Engineer: The target is an HTH gntR-type domain-containing protein from Streptomycetaceae: MAEYEWQRIARTIEEEIRSGRIPPGGALPGIVRLAEARGVADRTVRRALRDLRERGLIETLPHKGSFVVDPLPSTTAPEADQPSG

The starting antibody Fv, numbered sequentially along each chain, is: VH: EVQLQESGPSLVKPSQTLSLTCSVTGDSVTRRFWSWIRKFPGNKLEYMGYITFNGNTDYHPSLKSRISITRDTSKNQYYLQLNSVTTEDTATYYCARFQPFYWGQGTSVTVSS VL: DIVLTQSPATLSVTPGDSVSLSCRASQSVSDELHWYQQKSHESPRLLIKYGDTLNSGIPSRFSGSGSGTDFTLSINSVETEDFGMYFCQQYDYWPLTFGGGTKLEIK

Co-folded model of the target and the binder:
Amino acid sequence: MAEYEWQRIARTIEEEIRSGRIPPGGALPGIVRLAEARGVADRTVRRALRDLRERGLIETLPHKGSFVVDPLPSTTAPEADQPSG
Amino acid sequence: EVQLQESGPSLVKPSQTLSLTCSVTGDSVTRRFWSWIRKFPGNKLEYMGYITFNGNTDYHPSLKSRISITRDTSKNQYYLQLNSVTTEDTATYYCARFQPFYWGQGTSVTVSS
Amino acid sequence: DIVLTQSPATLSVTPGDSVSLSCRASQSVSDELHWYQQKSHESPRLLIKYGDTLNSGIPSRFSGSGSGTDFTLSINSVETEDFGMYFCQQYDYWPLTFGGGTKLEIK
């Protein structure tokens, strides 16, 4: 098996972020709604969101949810270390 | 690398306003979230609040009536303002990049007449 | 507010001993629990994130375990540089909270 469920969830959310379907500064759906929509357990979504946070694509606030970083990091950097002009 | 440096007065009188500056290098205050945290005598830590990349803020409920966190994107700095201080606000104050926290060096503030 | 209770408050050991530090949350914080070390006159340093993940650059003698309400930081064969304060911090509920700390000191 080449990909765990949480990896698939992280990848598809990243695609939505990179395509602009979830724009910079935009909110992701909550963990419960994502888990229901994707047919996975809450912990699977939580693991996917952790991956996206570690890679600098989102920030998460308790009781407020997860948000796409603005501006987005460069795809050539390992983290969000490039400022946007 | 990201570096955070606190600056401001080391002594403030009761009832006055404490104002601190965090100077950020190696990252932009318009990215990620930026925090103020304080450590009291006796090693108790309190998370005071944050400012987001959009400029929105959220504060510890016990401080909400007297705290303000702001930023100046042109100077790449963000600020703490704490009104109506008492001796119980004596602490070491840290700025920190939100999450995981990357902490500044801290600045010691004493509130005394 | 989520209360994080760290025990023991003070732990006196000799270098070479192995130790475990406890952090108990008043309700589940899932895996959103982080451990920091703070030595005298230094800023806190992140050791363990998400309960069990060693931060980059941290010696492998440090490890974390637990989830939900009960978390443990373990130091295998304490070195003299390890003495100082250790704090847990939860990120699952607002406001964010810290434990009261465990002081690791030389016996």

Analyst: All structures and binding effects here are computed, not measured.

Engineer: The first variant combines VH R31Q, D58W and F98Y with VL E32G. VH R31 and F98 rest against target Q82 and L61, while VH D58 and VL E32 form salt bridges with target K64 and R53. Determine whether predicted binding rises.

Analyst: No, it falls sharply, and no reliable pose emerges. Losing both salt bridges may contribute. The starting design stays the parent.

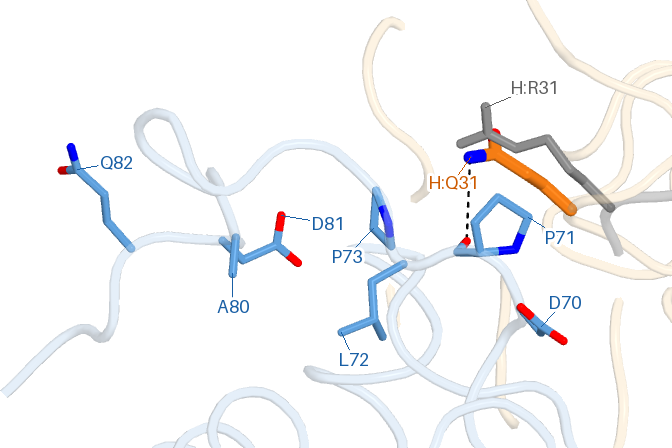
VH R31Q near target P71, P73 and Q82, with the old side chain gray, the new one orange and the target blue. Each close-up shows one of several predicted models, with close polar atoms joined by dashes; some don't hold up in repeat predictions, and the text doesn't count them.

Engineer: VH F53 lies against target V69 and D70. VL Y50 contacts target R50 and hydrogen-bonds to E54. Is a variant with VH F53I and VL Y50S expected to keep, gain or lose binding?

Analyst: It is likely to lose a great deal, and its placement is uncertain. Smaller side chains probably cannot cover the surface those rings do.

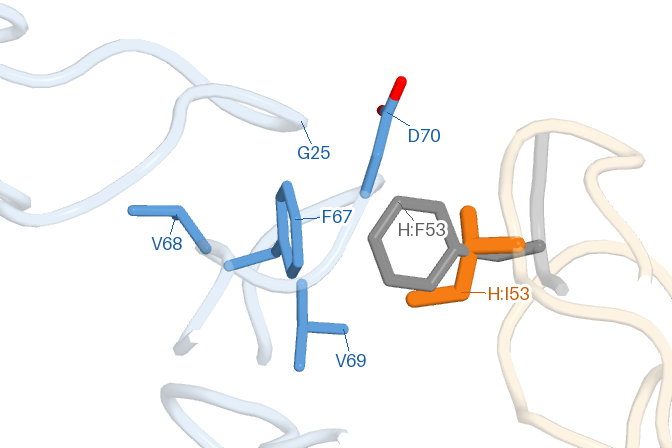
VH F53I overlaid on the parent's pose, by target F67, V69 and D70.

Engineer: VH F101, in CDR-H3, has no stable target contact. Before I order F101Y, does it hurt predicted binding?

Analyst: No, it helps, and this becomes the parent. Y101 lies against target E54 and hydrogen-bonds to it, while VL Y50 gains a hydrogen bond to target R53. The added hydroxyl probably supplies a donor that suits the glutamate.

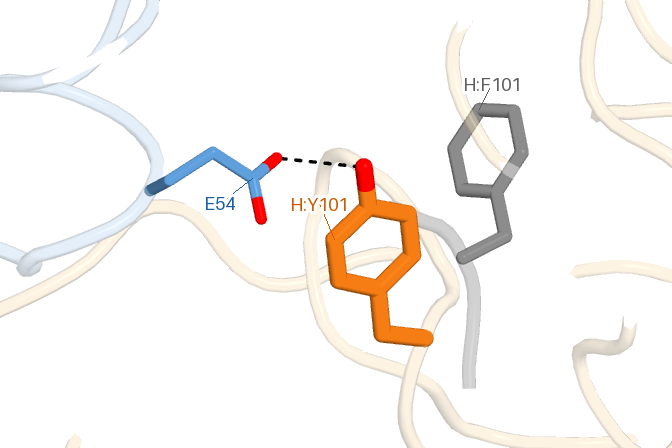
VH F101Y beside target E54.

Engineer: VH R31 now contacts target V69 and P71, and VH Y101 holds target E54. Does modelled binding survive VH R31I with Y101K?

Analyst: No, it weakens greatly. I31 keeps only P71, and K101 pairs with target D81 instead of E54. A salt bridge to the probably flexible tail may be a poor trade for the helix contact.

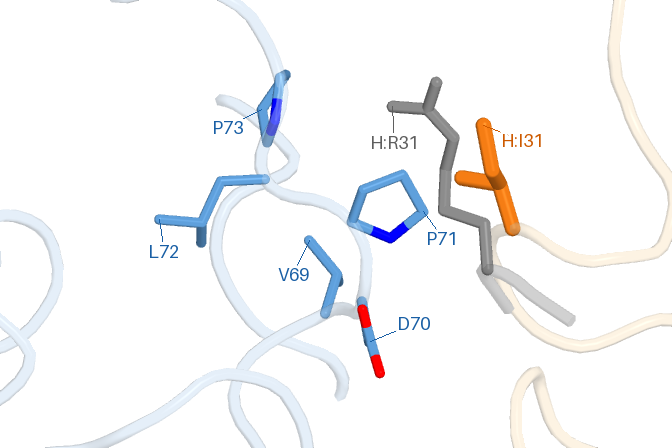
VH R31I near target V69 and P71.

Engineer: VH P100 makes no lasting target contact. How would you describe the predicted impact of P100L?

Analyst: Negative, most likely. L100 makes none either, and VH F33 loses its backbone hydrogen bond to target E59. The effect is presumably indirect, perhaps through the shape of CDR-H3.

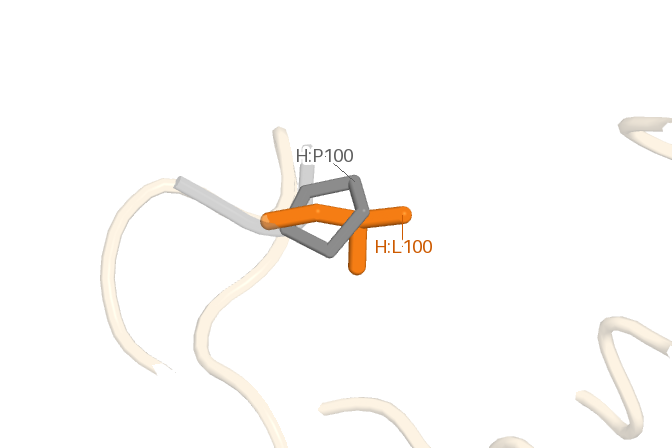
VH P100L, with the parent overlaid on the new pose and no target residue nearby.

Engineer: Take VH T30V, R31P and Y101G with VL L96R. VH T30 and VL L96 graze target D70 and P62, VH R31 contacts target V69 and P71, and VH Y101 bonds to target E54. Determine whether predicted binding rises.

Analyst: No, it drops steeply, with no dependable pose. Glycine cannot supply the E54 bond and proline may distort CDR-H1, though neither effect is isolated.

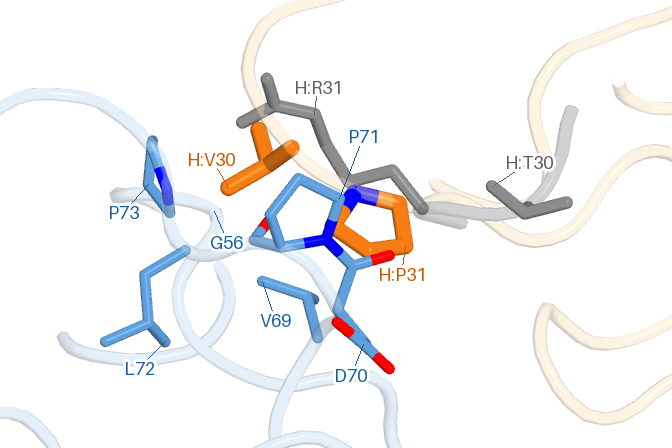
VH R31P and T30V overlaid on the parent's pose, near target V69, D70 and P71.

Engineer: What is expected of VH R31L with VL K49R, Y50H and Y91L? VH R31 contacts target V69 and P71. In VL, K49 pairs with target E54, Y50 covers R50 and bonds to R53 and E54, and Y91 meets R53 and the T60 backbone.

Analyst: A large loss of binding is likely, and the pose is unresolved. Altering several contacts with one charged target helix together may be too disruptive.

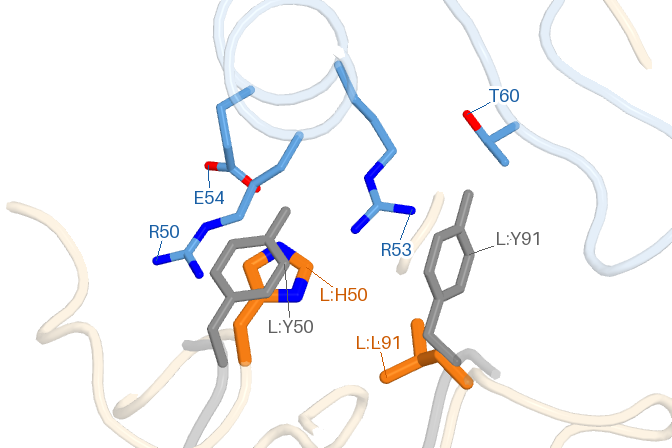
VL Y50H and Y91L overlaid on the parent's pose, by target R50, R53, E54 and T60.

Engineer: VH F98 sits against target L61 and P62, while VH Q99 has no regular partner. Before I order F98Y with Q99N, do they hurt predicted binding?

Analyst: Yes, it suffers badly. These are conservative changes, and without a trustworthy pose the contacts offer no explanation.

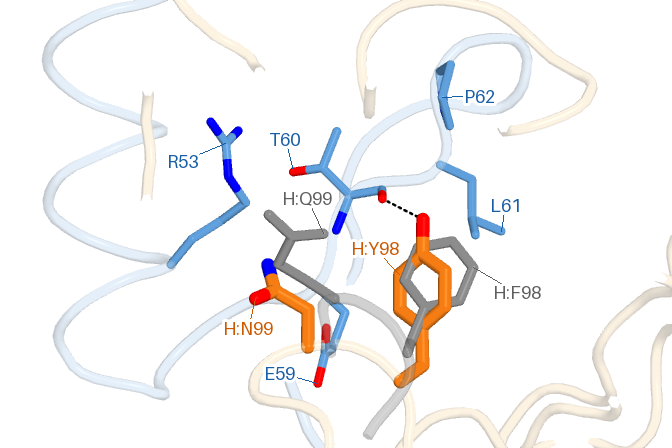
VH F98Y and Q99N near target E59, L61 and P62.

Engineer: VH R31 touches target V69 and P71, and VH Y50 touches target L61. Does modelled binding survive VH R31K with Y50R?

Analyst: No, it weakens severely, leaving no credible pose. Putting a charge against hydrophobic L61 is one plausible cause.

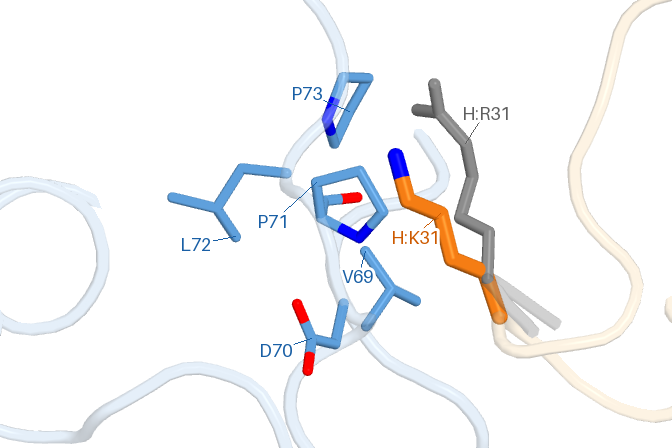
VH R31K overlaid on the parent's pose, near target V69 and P71.

Engineer: VH R32 brushes target G56 and E59, and VH Y101 bonds to target E54. What is the predicted impact of VH R32Q with Y101F?

Analyst: Strongly negative, with no settled pose. Phenylalanine gives up the helpful hydroxyl, and losing a positive charge near E59 may add to the cost.

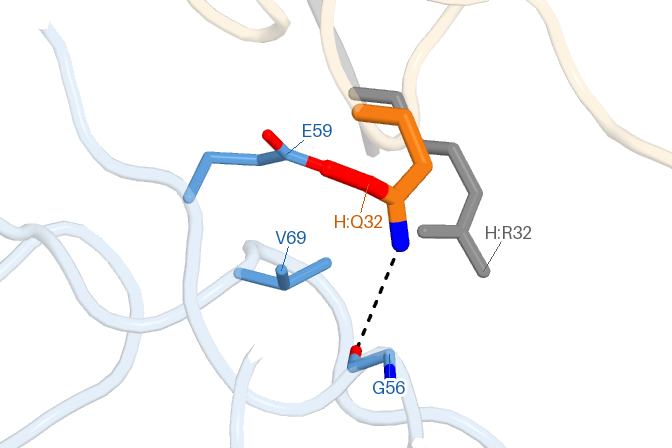
VH R32Q near target G56, E59 and V69.

Engineer: Consider VH F98Y with VL S30H, D31E and Y91S. VH F98 contacts target L61 and P62. In VL, S30 has no steady partner, D31 pairs with target R50, and Y91 meets R53 and the T60 backbone. Determine whether predicted binding rises.

Analyst: Yes, it rises, and the whole set carries forward. VH Y98 keeps L61, VL H30 reaches target R46, VL E31 loses the salt bridge, and VL S91 just grazes P62. VH Y50 and D58 gain hydrogen bonds to target H63. The small serine may make room for Y98, which fared badly in variants retaining VL Y91.

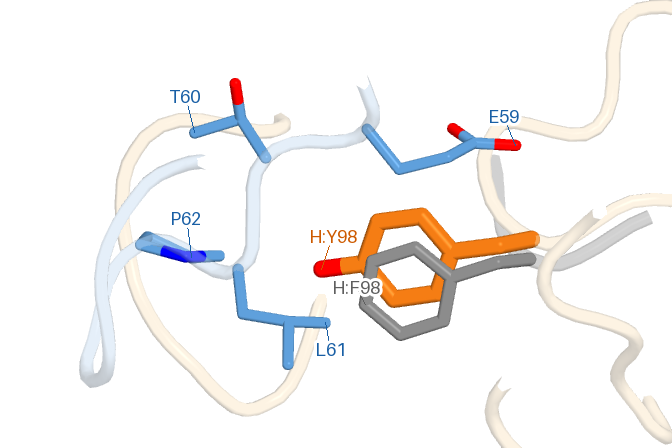
VH F98Y beside target T60, L61 and P62.

Engineer: VH F53 now covers target G25, V68 and V69, and VH Y98 covers target L61. Should VH F53E with Y98P keep, gain or lose binding?

Analyst: It is predicted to lose heavily. Neither new residue holds a contact, the pose moves, and VH Y50 leaves target H63. Glutamate probably suits the valine patch poorly, and proline lacks tyrosine's reach.

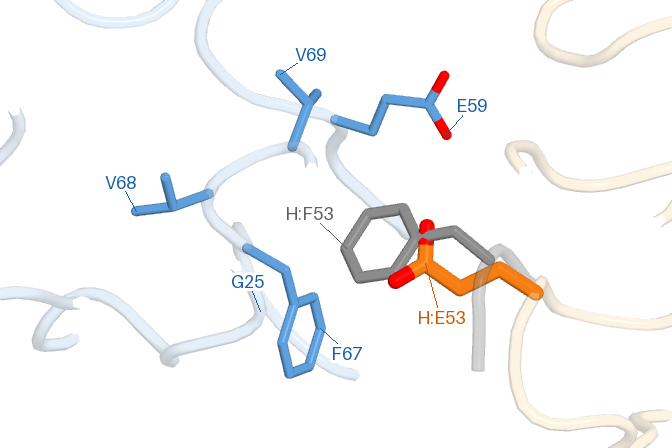
VH F53E near target G25, V68 and V69.

Engineer: VH R31 bonds to the target P71 backbone and contacts P71 and P73. VL S91 grazes target P62. Before I order VH R31I with VL S91W, do they hurt predicted binding?

Analyst: Yes, it suffers. W91 reaches target R53 and VH Y98 gains a bond to the T60 backbone, but I31 merely rests on P71 and VH Y50 loses its bond to target H63. Isoleucine's inability to hydrogen-bond, or tryptophan's bulk, may outweigh the gains.

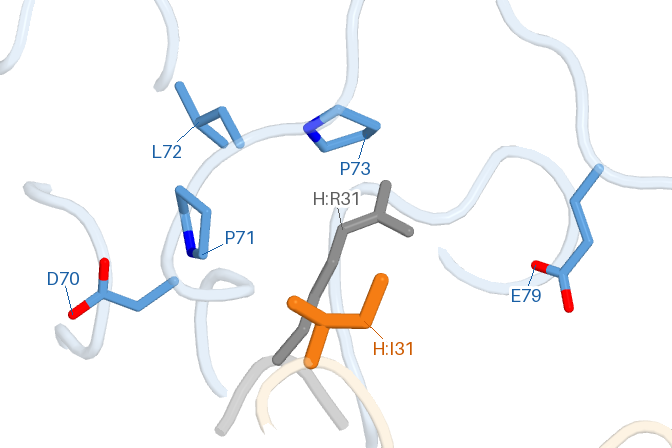
VH R31I near target P71 and P73.

Engineer: VH D58 bonds to target H63 and pairs with K64, while VH P100 has no steady contact. Does modelled binding survive VH D58G with P100L?

Analyst: Yes, and it improves, giving a new parent. Neither new residue engages the target, but VH Y98 bonds to the target T60 backbone and VH Q99 to target E59. CDR-H3 may settle differently. Since P100L alone hurt earlier, its effect may depend on its surroundings, or D58G may outweigh it.

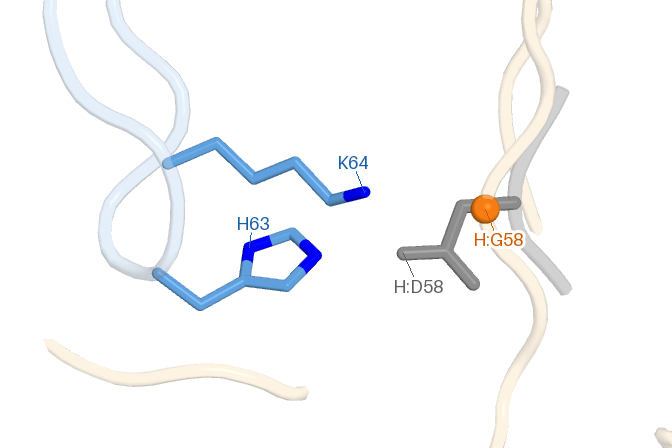
VH D58G near target H63 and K64.

Engineer: VH V29 has no stable target contact, while VH Q99 touches target R53 and bonds to E59. How would you describe the predicted impact of V29I with Q99N?

Analyst: Positive, most likely, and both carry forward. Neither holds a target contact, and VH R32 loses a salt bridge to target E59, so the contacts do not explain the gain.

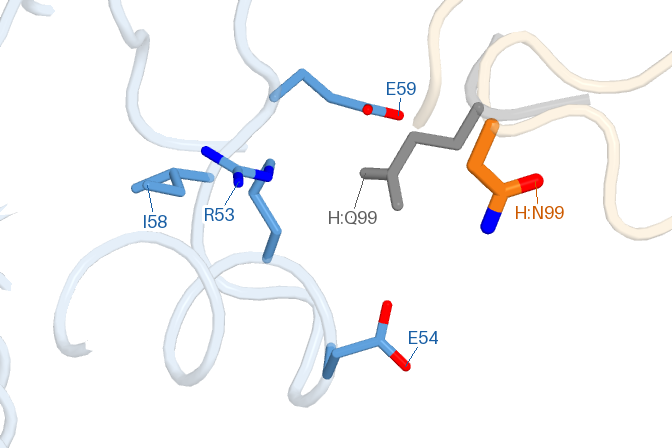
VH Q99N near target R53 and E59.

Engineer: Take VH Y101F with VL H30Y, E31D and S91L. VH Y101 bonds to target E54. In VL, H30 contacts target R46, E31 has no steady partner, and S91 brushes target P62. Determine whether predicted binding rises.

Analyst: No, it falls far. Y30 keeps R46, L91 still brushes P62, and D31 regains the R50 salt bridge. But F101 lets go of E54, and the bonds from VH Y50 to target H63 and VH Y98 to T60 disappear, probably costing more than the bridge returns.

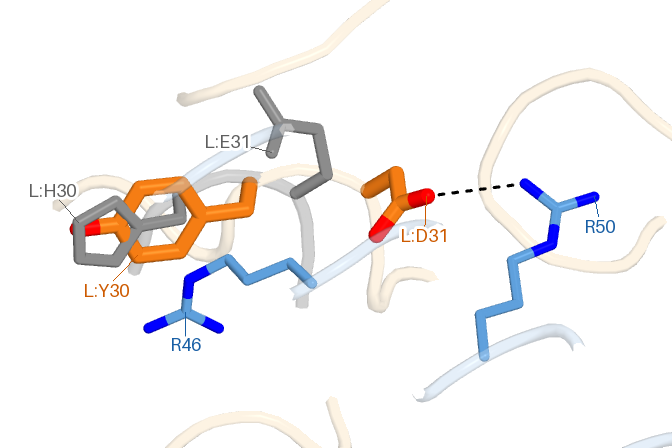
VL H30Y and E31D beside target R46 and R50.

Engineer: What is expected of VH R31K and Y98P with VL E32Q and S91T? VH R31 contacts target P71, VH Y98 holds target T60 and L61, VL E32 pairs with target R53, and VL S91 grazes target P62.

Analyst: A large loss of binding is likely. The Fv shifts and VH Y101 leaves target E54. P98 holds nothing, while K31, Q32 and T91 only skim target E59, R53 and P62, respectively. Removing a central ring and a charge pair together probably unseats it.

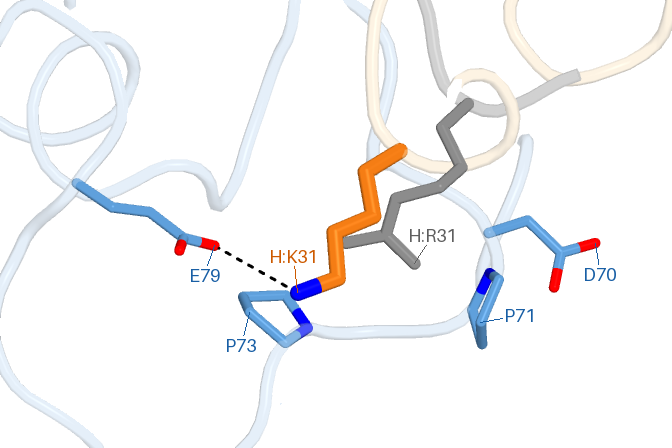
VH R31K near target D70, P71 and P73.

Engineer: VH Y101 bonds to target E54, and VL H30 contacts target R46. Before I order VH Y101F with VL H30Y, do they hurt predicted binding?

Analyst: Yes, badly. Y30 keeps R46, but the pose moves, F101 ends up against target D81, and VH Y50 loses target H63. The missing hydroxyl is the likeliest cause, though H30Y could contribute.

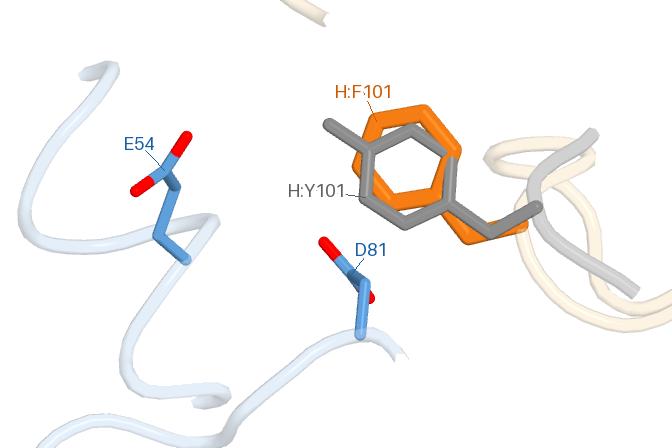
VH Y101F with target E54 and D81.

Engineer: Which design is best overall?

Analyst: The one carrying VH V29I, D58G, F98Y, Q99N, P100L and F101Y with VL S30H, D31E and Y91S. It is predicted to bind far better than the start, with a confidently modelled interface: VH: EVQLQESGPSLVKPSQTLSLTCSVTGDSITRRFWSWIRKFPGNKLEYMGYITFNGNTGYHPSLKSRISITRDTSKNQYYLQLNSVTTEDTATYYCARYNLYYWGQGTSVTVSS VL: DIVLTQSPATLSVTPGDSVSLSCRASQSVHEELHWYQQKSHESPRLLIKYGDTLNSGIPSRFSGSGSGTDFTLSINSVETEDFGMYFCQQSDYWPLTFGGGTKLEIK

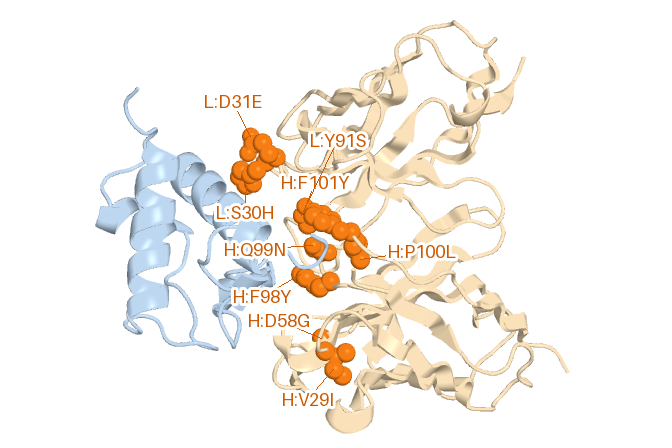
The final complex, with the target pale blue, the binder pale orange and changed side chains as orange spheres.

Engineer: What does this target want from a binder?

Analyst: The predictions favor aromatic side chains along its strands and the adjoining loop. VH F33, Y50 and Y98 surround target L61, with Y50 bonding to H63 and Y98 to the T60 backbone. VL W94 also covers H63, VH F53 covers V68 and V69, and VH R31 rests on P71.

On the charged helix, they favor hydrogen bonds and opposite charges. VH Y101, the only gain traced to a single change, joins VL K49 at target E54. VL E32 and D92 pair with target R53 and R46, VL H30 lies against R46, and VL Y50 spans R50, R53 and E54. The salt bridges to target K64 and R50 appear dispensable.

They disfavor removing the VH Y101 hydroxyl, replacing VH R31, putting charges at VH 50 or 53 or proline at VH 98, and enlarging VL S91 beside VH Y98. Those warnings rest largely on combined changes, so each is an inference.